The target is a TetR family transcriptional regulator from Seleniivibrio woodruffii, or possibly one domain of it. Its site is a largely helical surface where hydrophobic patches lie among charged and polar side chains. Every structure and outcome here comes from a computational prediction, so real binding could differ.

Target sequence: MKKNAKQKILEAAMDVFGEQGFRAATVREICKKAGVNIALVNYHFKSKKLLYMELFNAISADIDTKYPMSRYVNPEMKKEDKLKGLIQMFVHRFFGPDGLGSSKPRLRLVNREMLEPTEVMELIILQKMADIKAVGTGIFREYLGEDLPEERINLFIISVLAQCAYPMFASEILKGAGLIRSGEPEFCKYLVDHVYHFTVSALEQMRGK

Starting binder sequence: RPRYREIRDELDDDGDERIRAYLLDGDDDDEDEFVLFRSRRNDGGEWQIESLELYKIPRDDDDLSDEELWRRLEDRINQ

Modelled complex:
Amino acid sequence: MKKNAKQKILEAAMDVFGEQGFRAATVREICKKAGVNIALVNYHFKSKKLLYMELFNAISADIDTKYPMSRYVNPEMKKEDKLKGLIQMFVHRFFGPDGLGSSKPRLRLVNREMLEPTEVMELIILQKMADIKAVGTGIFREYLGEDLPEERINLFIISVLAQCAYPMFASEILKGAGLIRSGEPEFCKYLVDHVYHFTVSALEQMRGK
Amino acid sequence: RPRYREIRDELDDDGDERIRAYLLDGDDDDEDEFVLFRSRRNDGGEWQIESLELYKIPRDDDDLSDEELWRRLEDRINQ
Repeated sequence: MKKNAKQKILEAAMDVFGEQGFRAATVREICKKAGVNIALVNYHFKSKKLLYMELFNAISADIDTKYPMSRYVNPEMKKEDKLKGLIQMFVHRFFGPDGLGSSKPRLRLVNREMLEPTEVMELIILQKMADIKAVGTGIFREYLGEDLPEERINLFIISVLAQCAYPMFASEILKGAGLIRSGEPEFCKYLVDHVYHFTVSALEQMRGK
Repeated sequence: RPRYREIRDELDDDGDERIRAYLLDGDDDDEDEFVLFRSRRNDGGEWQIESLELYKIPRDDDDLSDEELWRRLEDRINQ
């Protein structure tokens, strides 16, 4: 199967940006790694900044297609199933065979962006976070009611997301310390179960108040 | 201080397309840098960015409203 030039460029860009960061990376180096001339990159992507944005958009679209929210959460579900589904979605998007963390180049790129964020990445993440926030808010409002301030609801969303994401971002140190075995088939199930029960316990404490 | 300013977030009449426009916090004192996102709902009901475009427009005034900034971007888009 022959990869088109656009895909070759995106794969090379992932490696170069992940290794060097946005500022240090050059279009010429990306062209060299992709085996294409610079005119072709300029034709497809126009600039280094737009190439960087298109790369993150392509990664995001791939993950969303492979692990769509509708597979995990729908309006007809009871709140317990919605919450577990949301957690499953995060864990699958991070640790699934086609997830963000399943590719060493993807993980390196994301880790670097998390350490030194760019404003362009924030704009792509902002749209994705809006969908997640809408669904998460709905779920937590079913548990907690309408009176709790939005910023308190947001902390529940952030807490769930953080518990699911941290083992991906810190996987090397956590594996080295013997704290996780993220490559094992049962890991996703154990993480989902843990985050679910941890979250429900917190919600139950707040309900009693 | 924010890295960007949202100047437009609109749905089309059918609710199938979304346009978002932002003024970016850039280093260049002579130009405003805008990014434009065009999105559509995917099969799973999540917004997907179908295109993004970057525009550099010579800076006119420092205190323009969101609507004034959008008009400048829109004029450039239609050129």

The 79-residue minibinder faces the target with strands 2, 3 and 4 and some loop residues. Each round modifies the best design so far, called the template. Substitutions always refer to the binder, and the residues they contact belong to the target.

Round 1 is p.Glu33Asp/Asn42Gln/Glu46Tyr/Gln48Arg. On strand 3, Glu33 forms a salt bridge with target Lys49, while Asn42 has no stable partner. On strand 4, Gln48 touches Ala61, and Glu46 contacts Met69 and pairs with Arg93, despite lying near the like-charged Asp64. The set is predicted to impair binding and is dropped. Tyr46 rests against Met69, Asp131 and Val135, and Arg48 hydrogen-bonds to Thr65, but Asp33 and Gln42 hold nothing. Losing the bridges to Lys49 and Arg93, and binder Arg41's to Asp131, may outweigh the gains.

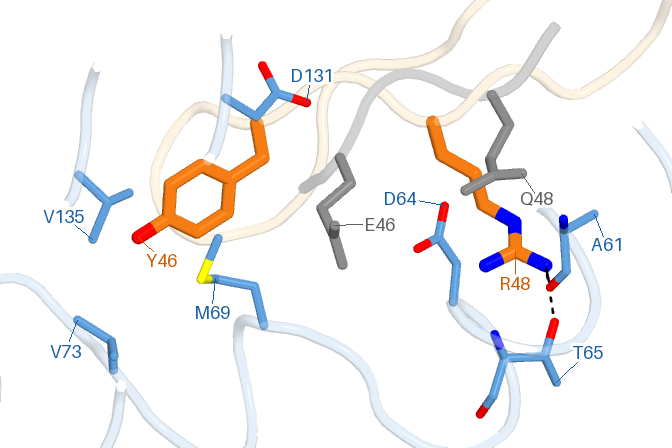
The p.Glu46Tyr/Gln48Arg substitutions near target Asp64, Thr65, Met69 and Asp131, with old side chains gray, new ones orange and target residues blue. Only one of the repeated predictions is pictured each time, with dashes for its possible hydrogen bonds; a bond that most other predictions lack is treated as absent in the text.

Round 2 tries p.Arg41Tyr on strand 3, where the arginine pairs with target Asp131. This is predicted to improve binding and becomes the template. Tyr41 makes no lasting contact, so any benefit is probably indirect. Binder Gly44 gains a backbone hydrogen bond with Met69 and binder Tyr4 settles against Glu122, although binder Ser39 and Trp47 let go of Gln127.

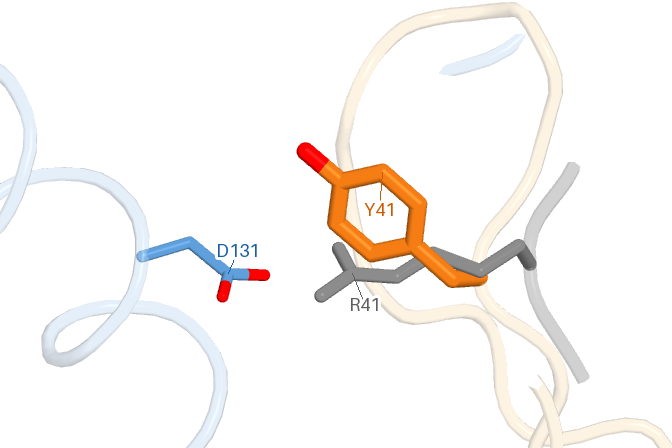
The p.Arg41Tyr substitution beside target Asp131.

In round 3, p.Glu33Phe replaces the glutamate that lies against target Lys49 and pairs with its charge. The change is predicted to impair binding, and Glu33 stays. Phe33 finds no consistent partner. Since the shorter aspartate also lost this bridge, the position probably needs both negative charge and reach.

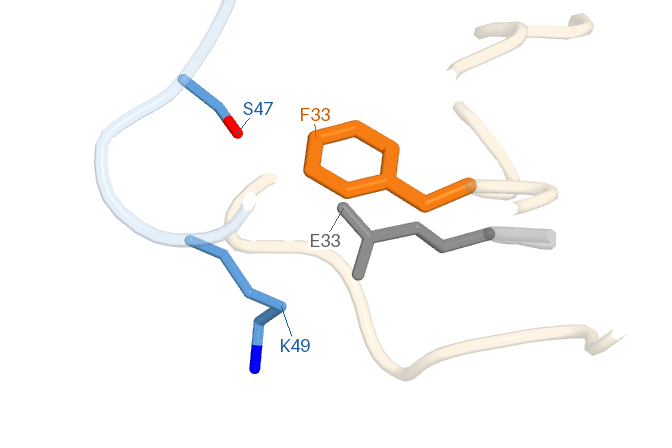
The p.Glu33Phe substitution with target Ser47 and Lys49.

Round 4 reworks strand 4 with p.Glu46Asp/Ile49Val/Leu52Phe/Leu54Glu. Glu46 now bridges to target Arg93 and Lys128, Ile49 touches Asn57 and Ile124, Leu52 meets Met53, Glu54 and Asn57, and Leu54 sits on Leu50. Together these are predicted to impair binding severely, and none is kept. Asp46 retains Arg93 but loses Lys128 and presses against acidic Asp64, while Val49 trades Ile124 for Gln127. Phe52 adds Leu50, and the new glutamate at 54 pairs with Lys49. Charge repulsion and weaker hydrophobic packing could both contribute, but the effects cannot be separated.

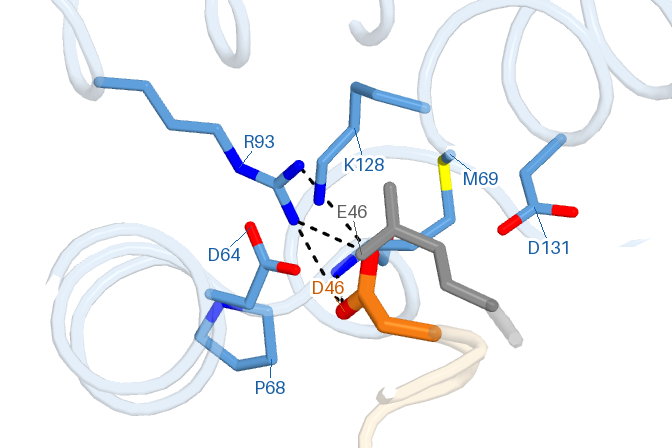
The p.Glu46Asp substitution among target Asp64, Met69, Arg93, Lys128 and Asp131.

Round 5 combines p.Tyr4Arg/Asp25Arg/Phe37Thr/Leu54Arg. In the loops, Tyr4 contacts target Glu122 and Leu123, and Asp25 grazes Glu119. Phe37 on strand 3 covers Leu123 and Ile124, and Leu54 touches Leu50. The combination is predicted to impair binding heavily and is discarded. The binder can no longer be placed reliably, so its new contacts are unknown. Stripping aromatic and aliphatic side chains from both hydrophobic patches is a plausible cause.

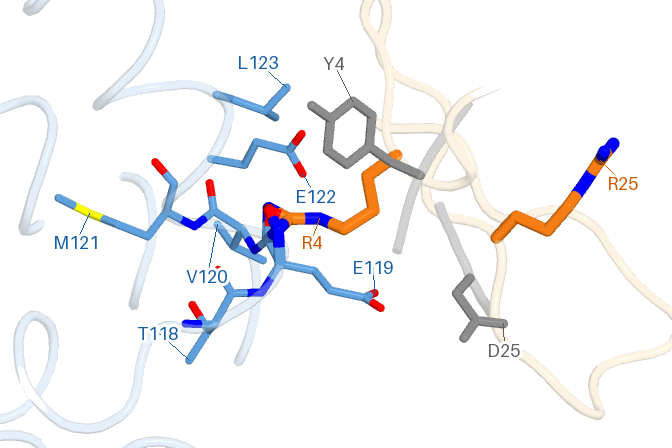
The p.Tyr4Arg/Asp25Arg substitutions near target Glu119, Glu122 and Leu123.

Round 6 makes p.Arg20Gln on strand 2. The arginine hydrogen-bonds to the backbone of target Leu123 and leans on Gln127. Predicted binding is essentially unchanged, so the template stands. Gln20 only brushes Gln127, while binder Arg3 and Leu24 pick up Glu122 and Glu119, respectively. The arginine's contacts seem replaceable in this template.

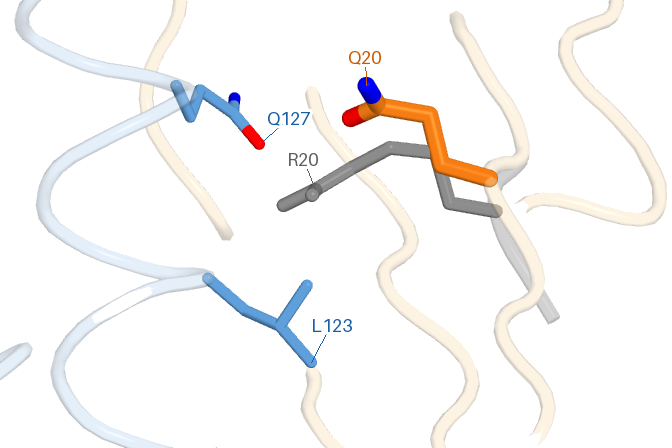
The p.Arg20Gln substitution with target Leu123 and Gln127.

Next, round 7 tests p.Tyr4Trp, at the loop tyrosine that hydrogen-bonds to target Glu122 and lies against it and Leu123. The swap is predicted to be about neutral and is not adopted. Trp4 gives up Glu122 but covers Leu123 and Leu126, and binder Arg3 forms a salt bridge with Glu122. Either aromatic ring appears to suit these leucines.

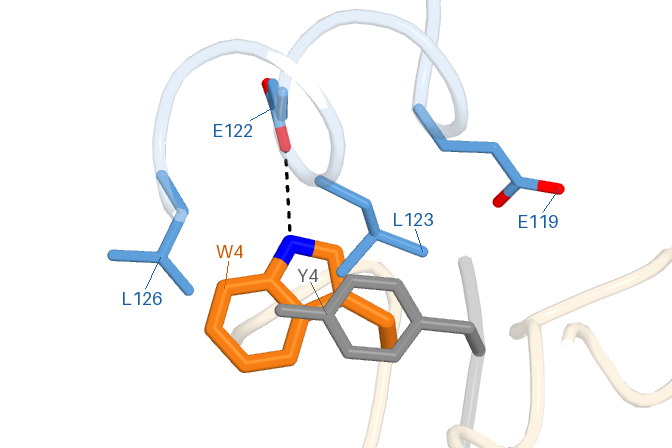
The p.Tyr4Trp substitution near target Glu122, Leu123 and Leu126.

Round 8 is p.Arg3Lys/Arg18Ala/Glu46Gln/Ile49Tyr. Loop residue Arg3 skims target Pro117 and Glu119, and Arg18 on strand 2 hydrogen-bonds to Gln127. Glu46 pairs with Arg93 and Lys128, and Ile49 fits against Asn57 and Ile124. These changes are predicted to impair binding greatly and are set aside. No dependable binding arrangement emerges. Neutralizing position 46, crowding position 49 or removing Arg18's hydrogen bond could each be responsible.

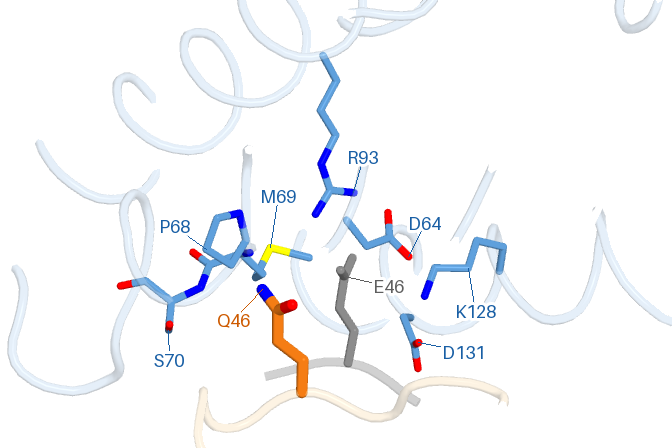
The p.Glu46Gln substitution, overlaid on the template's pose, near target Asp64, Arg93, Lys128 and Asp131.

Round 9 makes p.Ile49Met alone. The isoleucine touches target Asn57 and Ile124, and its backbone hydrogen-bonds to Asn57. This is predicted to impair binding sharply, so Ile49 remains. Met49 still touches Asn57 but loses Ile124 and the hydrogen bond. Hydrophobicity is apparently not enough: isoleucine's size and branched shape, which also suits a strand, may matter. The earlier valine and tyrosine variants fit that reading, though both carried other changes.

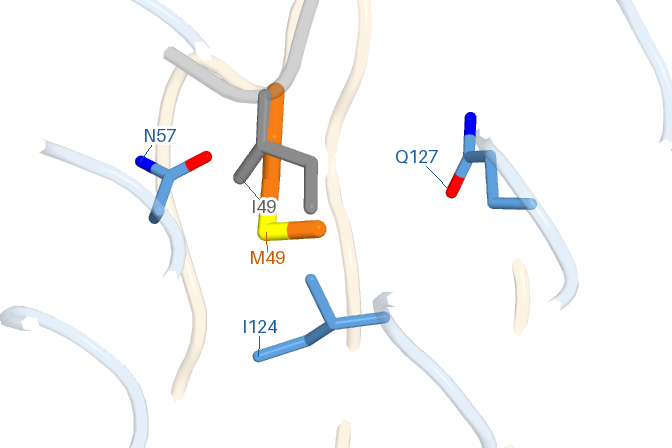
The p.Ile49Met substitution with target Asn57, Ile124 and Gln127.

In round 10, p.Ser39Asn changes a strand 3 serine that currently has no regular target contact. The substitution is predicted to improve binding and joins the template. Asn39 hydrogen-bonds to Gln127, probably because its amide reaches farther than serine's hydroxyl. Binder Tyr4 and Arg20 also engage Leu126, although binder Ile49 loses its backbone bond to Asn57.

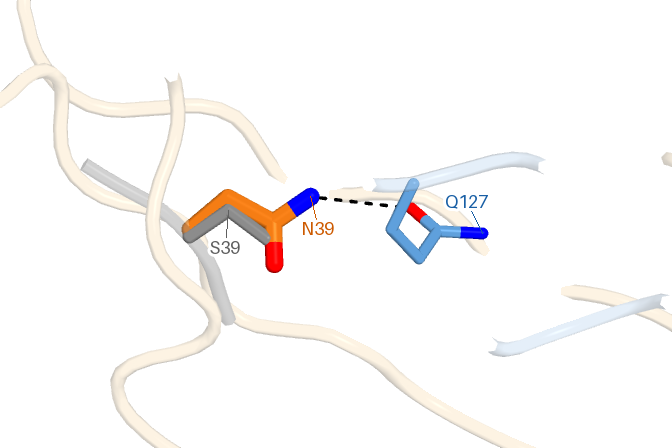
The p.Ser39Asn substitution beside target Gln127.

Round 11 tries p.Tyr22Thr on strand 2, where the tyrosine lies on target Leu123 and hydrogen-bonds to Gln127. It is predicted to impair binding substantially, and Tyr22 is retained. Thr22 still touches Leu123 but misses Gln127, and binder Phe37 loses Ile124. Threonine seems too short to supply both the packing and the hydrogen bond.

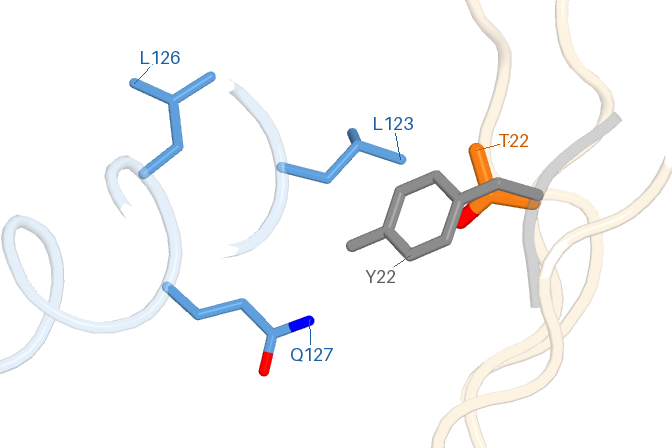
The p.Tyr22Thr substitution with target Leu123, Leu126 and Gln127.

Round 12 brings p.Leu54Phe, at the strand 4 leucine resting on target Lys49 and Leu50. The change is predicted to impair binding and is left out. Phe54 keeps Leu50 but touches Ser47 instead of Lys49, and binder Glu33 also stops packing against that lysine. The ring may fit this corner less well than leucine does.

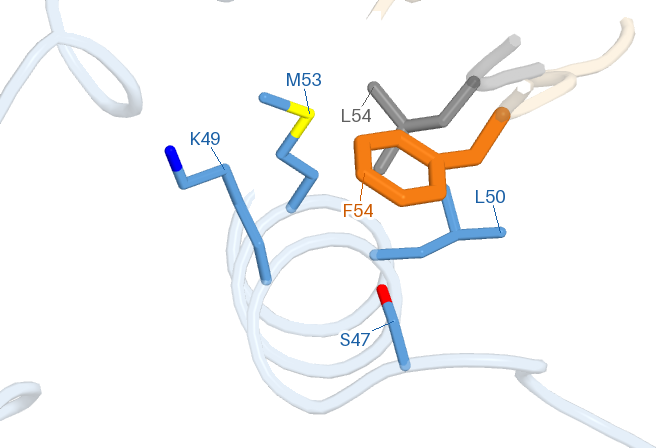
The p.Leu54Phe substitution among target Ser47, Lys49, Leu50 and Met53.

For round 13, p.Arg3Gln replaces a loop arginine that now touches target Pro117 and Glu119 and pairs with Glu122. Predicted binding hardly moves, and the template is unchanged. Gln3 has no persistent contact, which suggests that this peripheral salt bridge contributes little, perhaps because water competes for it.

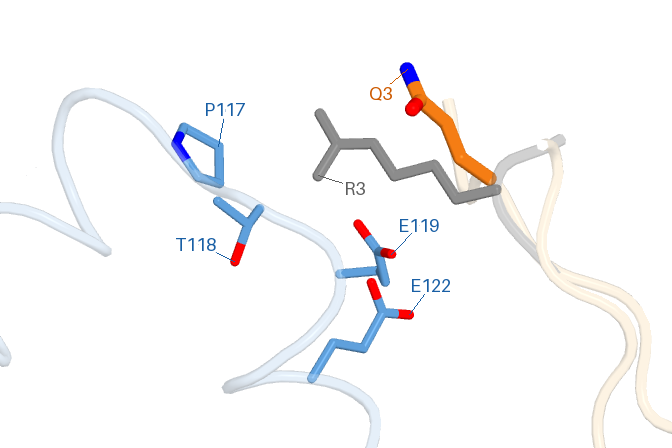
The p.Arg3Gln substitution near target Pro117, Glu119 and Glu122.

Round 14 groups p.Arg20Trp/Phe37Leu/Tyr41Phe/Glu46Arg. Arg20 hydrogen-bonds to the backbone of target Leu126, Phe37 spans Leu123, Ile124 and Gln127, Tyr41 grazes Asp131, and Glu46 holds Met69 and Arg93. The group is predicted to impair binding severely and is rejected. The prediction yields no trustworthy placement. An arginine facing Arg93 and reduced coverage at position 37 are plausible causes, but neither is tested alone.

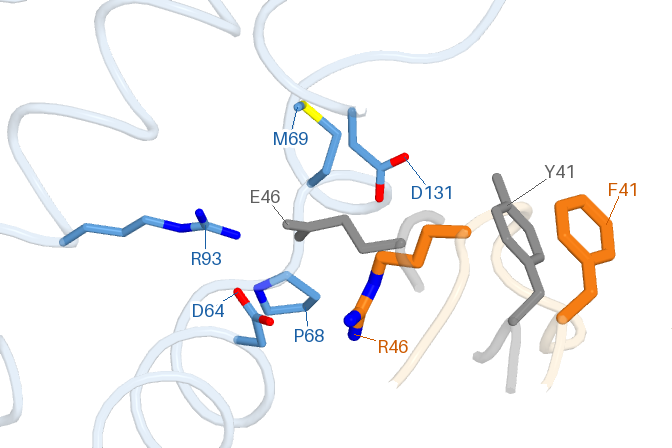
The p.Tyr41Phe/Glu46Arg substitutions with target Asp64, Met69, Arg93 and Asp131.

Round 15 is p.Asp25Pro/Tyr41Arg/Leu52Ile/Leu64Glu. Loop residues Asp25 and Leu64 have no steady partners, Tyr41 lies just within reach of target Asp131, and Leu52 touches Leu50, Met53 and Glu54. This set is predicted to improve binding, and all of it enters the template. Pro25 rests against Glu119, Arg41 restores the Asp131 bridge, Ile52 keeps Leu50 and Met53, and Glu64 makes no stable contact. Binder Leu54 gains Met53, while binder Gly44 loses its backbone bonds to the target. A stiffer loop or better strand packing may help. Because removing Arg41 was favorable earlier, its return cannot simply take the credit.

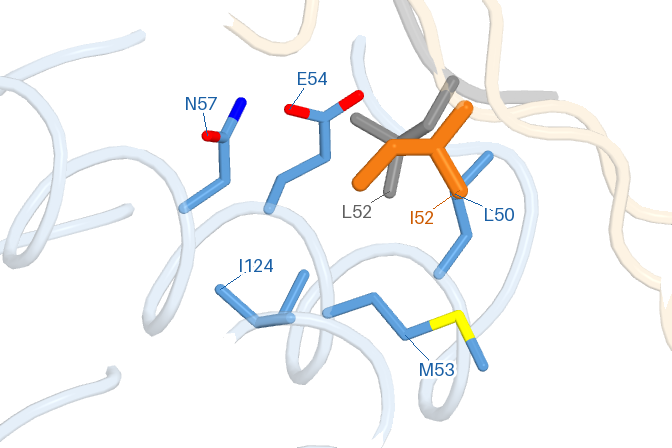
The p.Leu52Ile substitution near target Leu50, Met53 and Glu54.

Round 16 tests p.Arg18Tyr on strand 2, where the arginine now only skims target Ala130. The substitution is predicted to impair binding strongly, so Arg18 stays. Tyr18 just brushes Gln127, and its own contacts do not explain the drop. The effect may be indirect, since binder Tyr4 and Arg20 lose Leu126 and binder Tyr22 loses its hydrogen bond to Gln127.

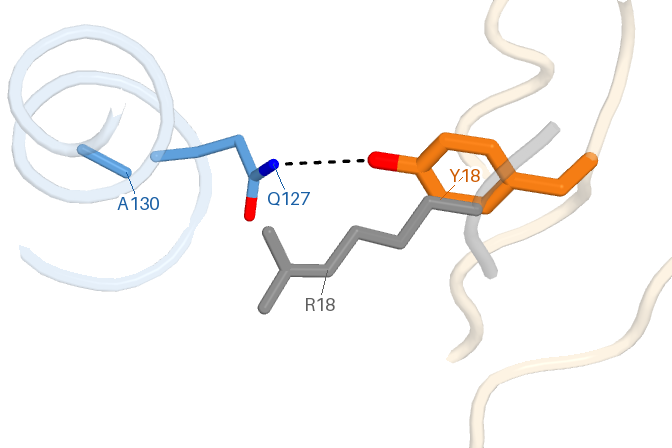
The p.Arg18Tyr substitution with target Gln127 and Ala130.

The best design overall comes from round 15. It carries p.Asp25Pro/Ser39Asn/Leu52Ile/Leu64Glu relative to the start, with position 41 back to arginine. It is predicted to improve binding greatly over the starting design, and its interface is modelled with confidence.

Final binder sequence: RPRYREIRDELDDDGDERIRAYLLPGDDDDEDEFVLFRNRRNDGGEWQIESIELYKIPRDDDDESDEELWRRLEDRINQ

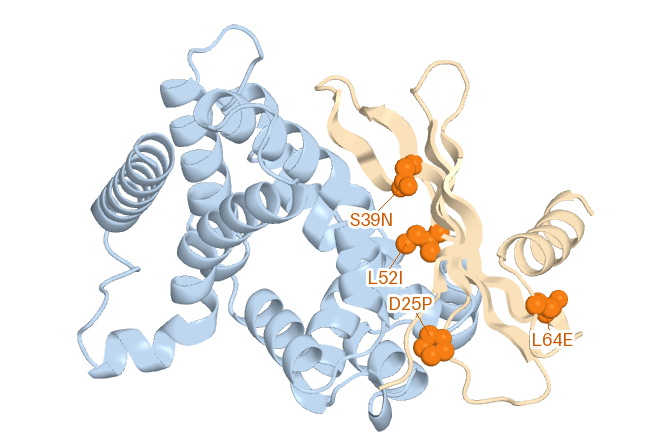
The whole final complex, with the target pale blue, the binder pale orange and side chains that differ from the start as orange spheres.

For this target, the predictions favor well-fitted packing on two hydrophobic patches. Target Leu123, Ile124 and Leu126 take aromatic side chains at binder positions 4, 22 and 37, with isoleucine at 49 alongside, though the case for Phe37 rests on its contacts and on combined substitutions. Target Leu50 and Met53 take the aliphatic binder residues Val35, Ile52 and Leu54.

Among polar contacts, the predictions favor hydrogen bonds to target Gln127 from binder Tyr22 and Asn39, and a glutamate at 33 to reach target Lys49. Binder Glu46 opposite Arg93 also looks worth keeping, although it was never changed alone. Binder positions 3 and 20 tolerate glutamine, and the salt bridge from 41 appears optional. The changes to avoid are methionine at 49, threonine at 22, phenylalanine at 33 or 54, and tyrosine at 18, where even a residue with little target contact is predicted to matter.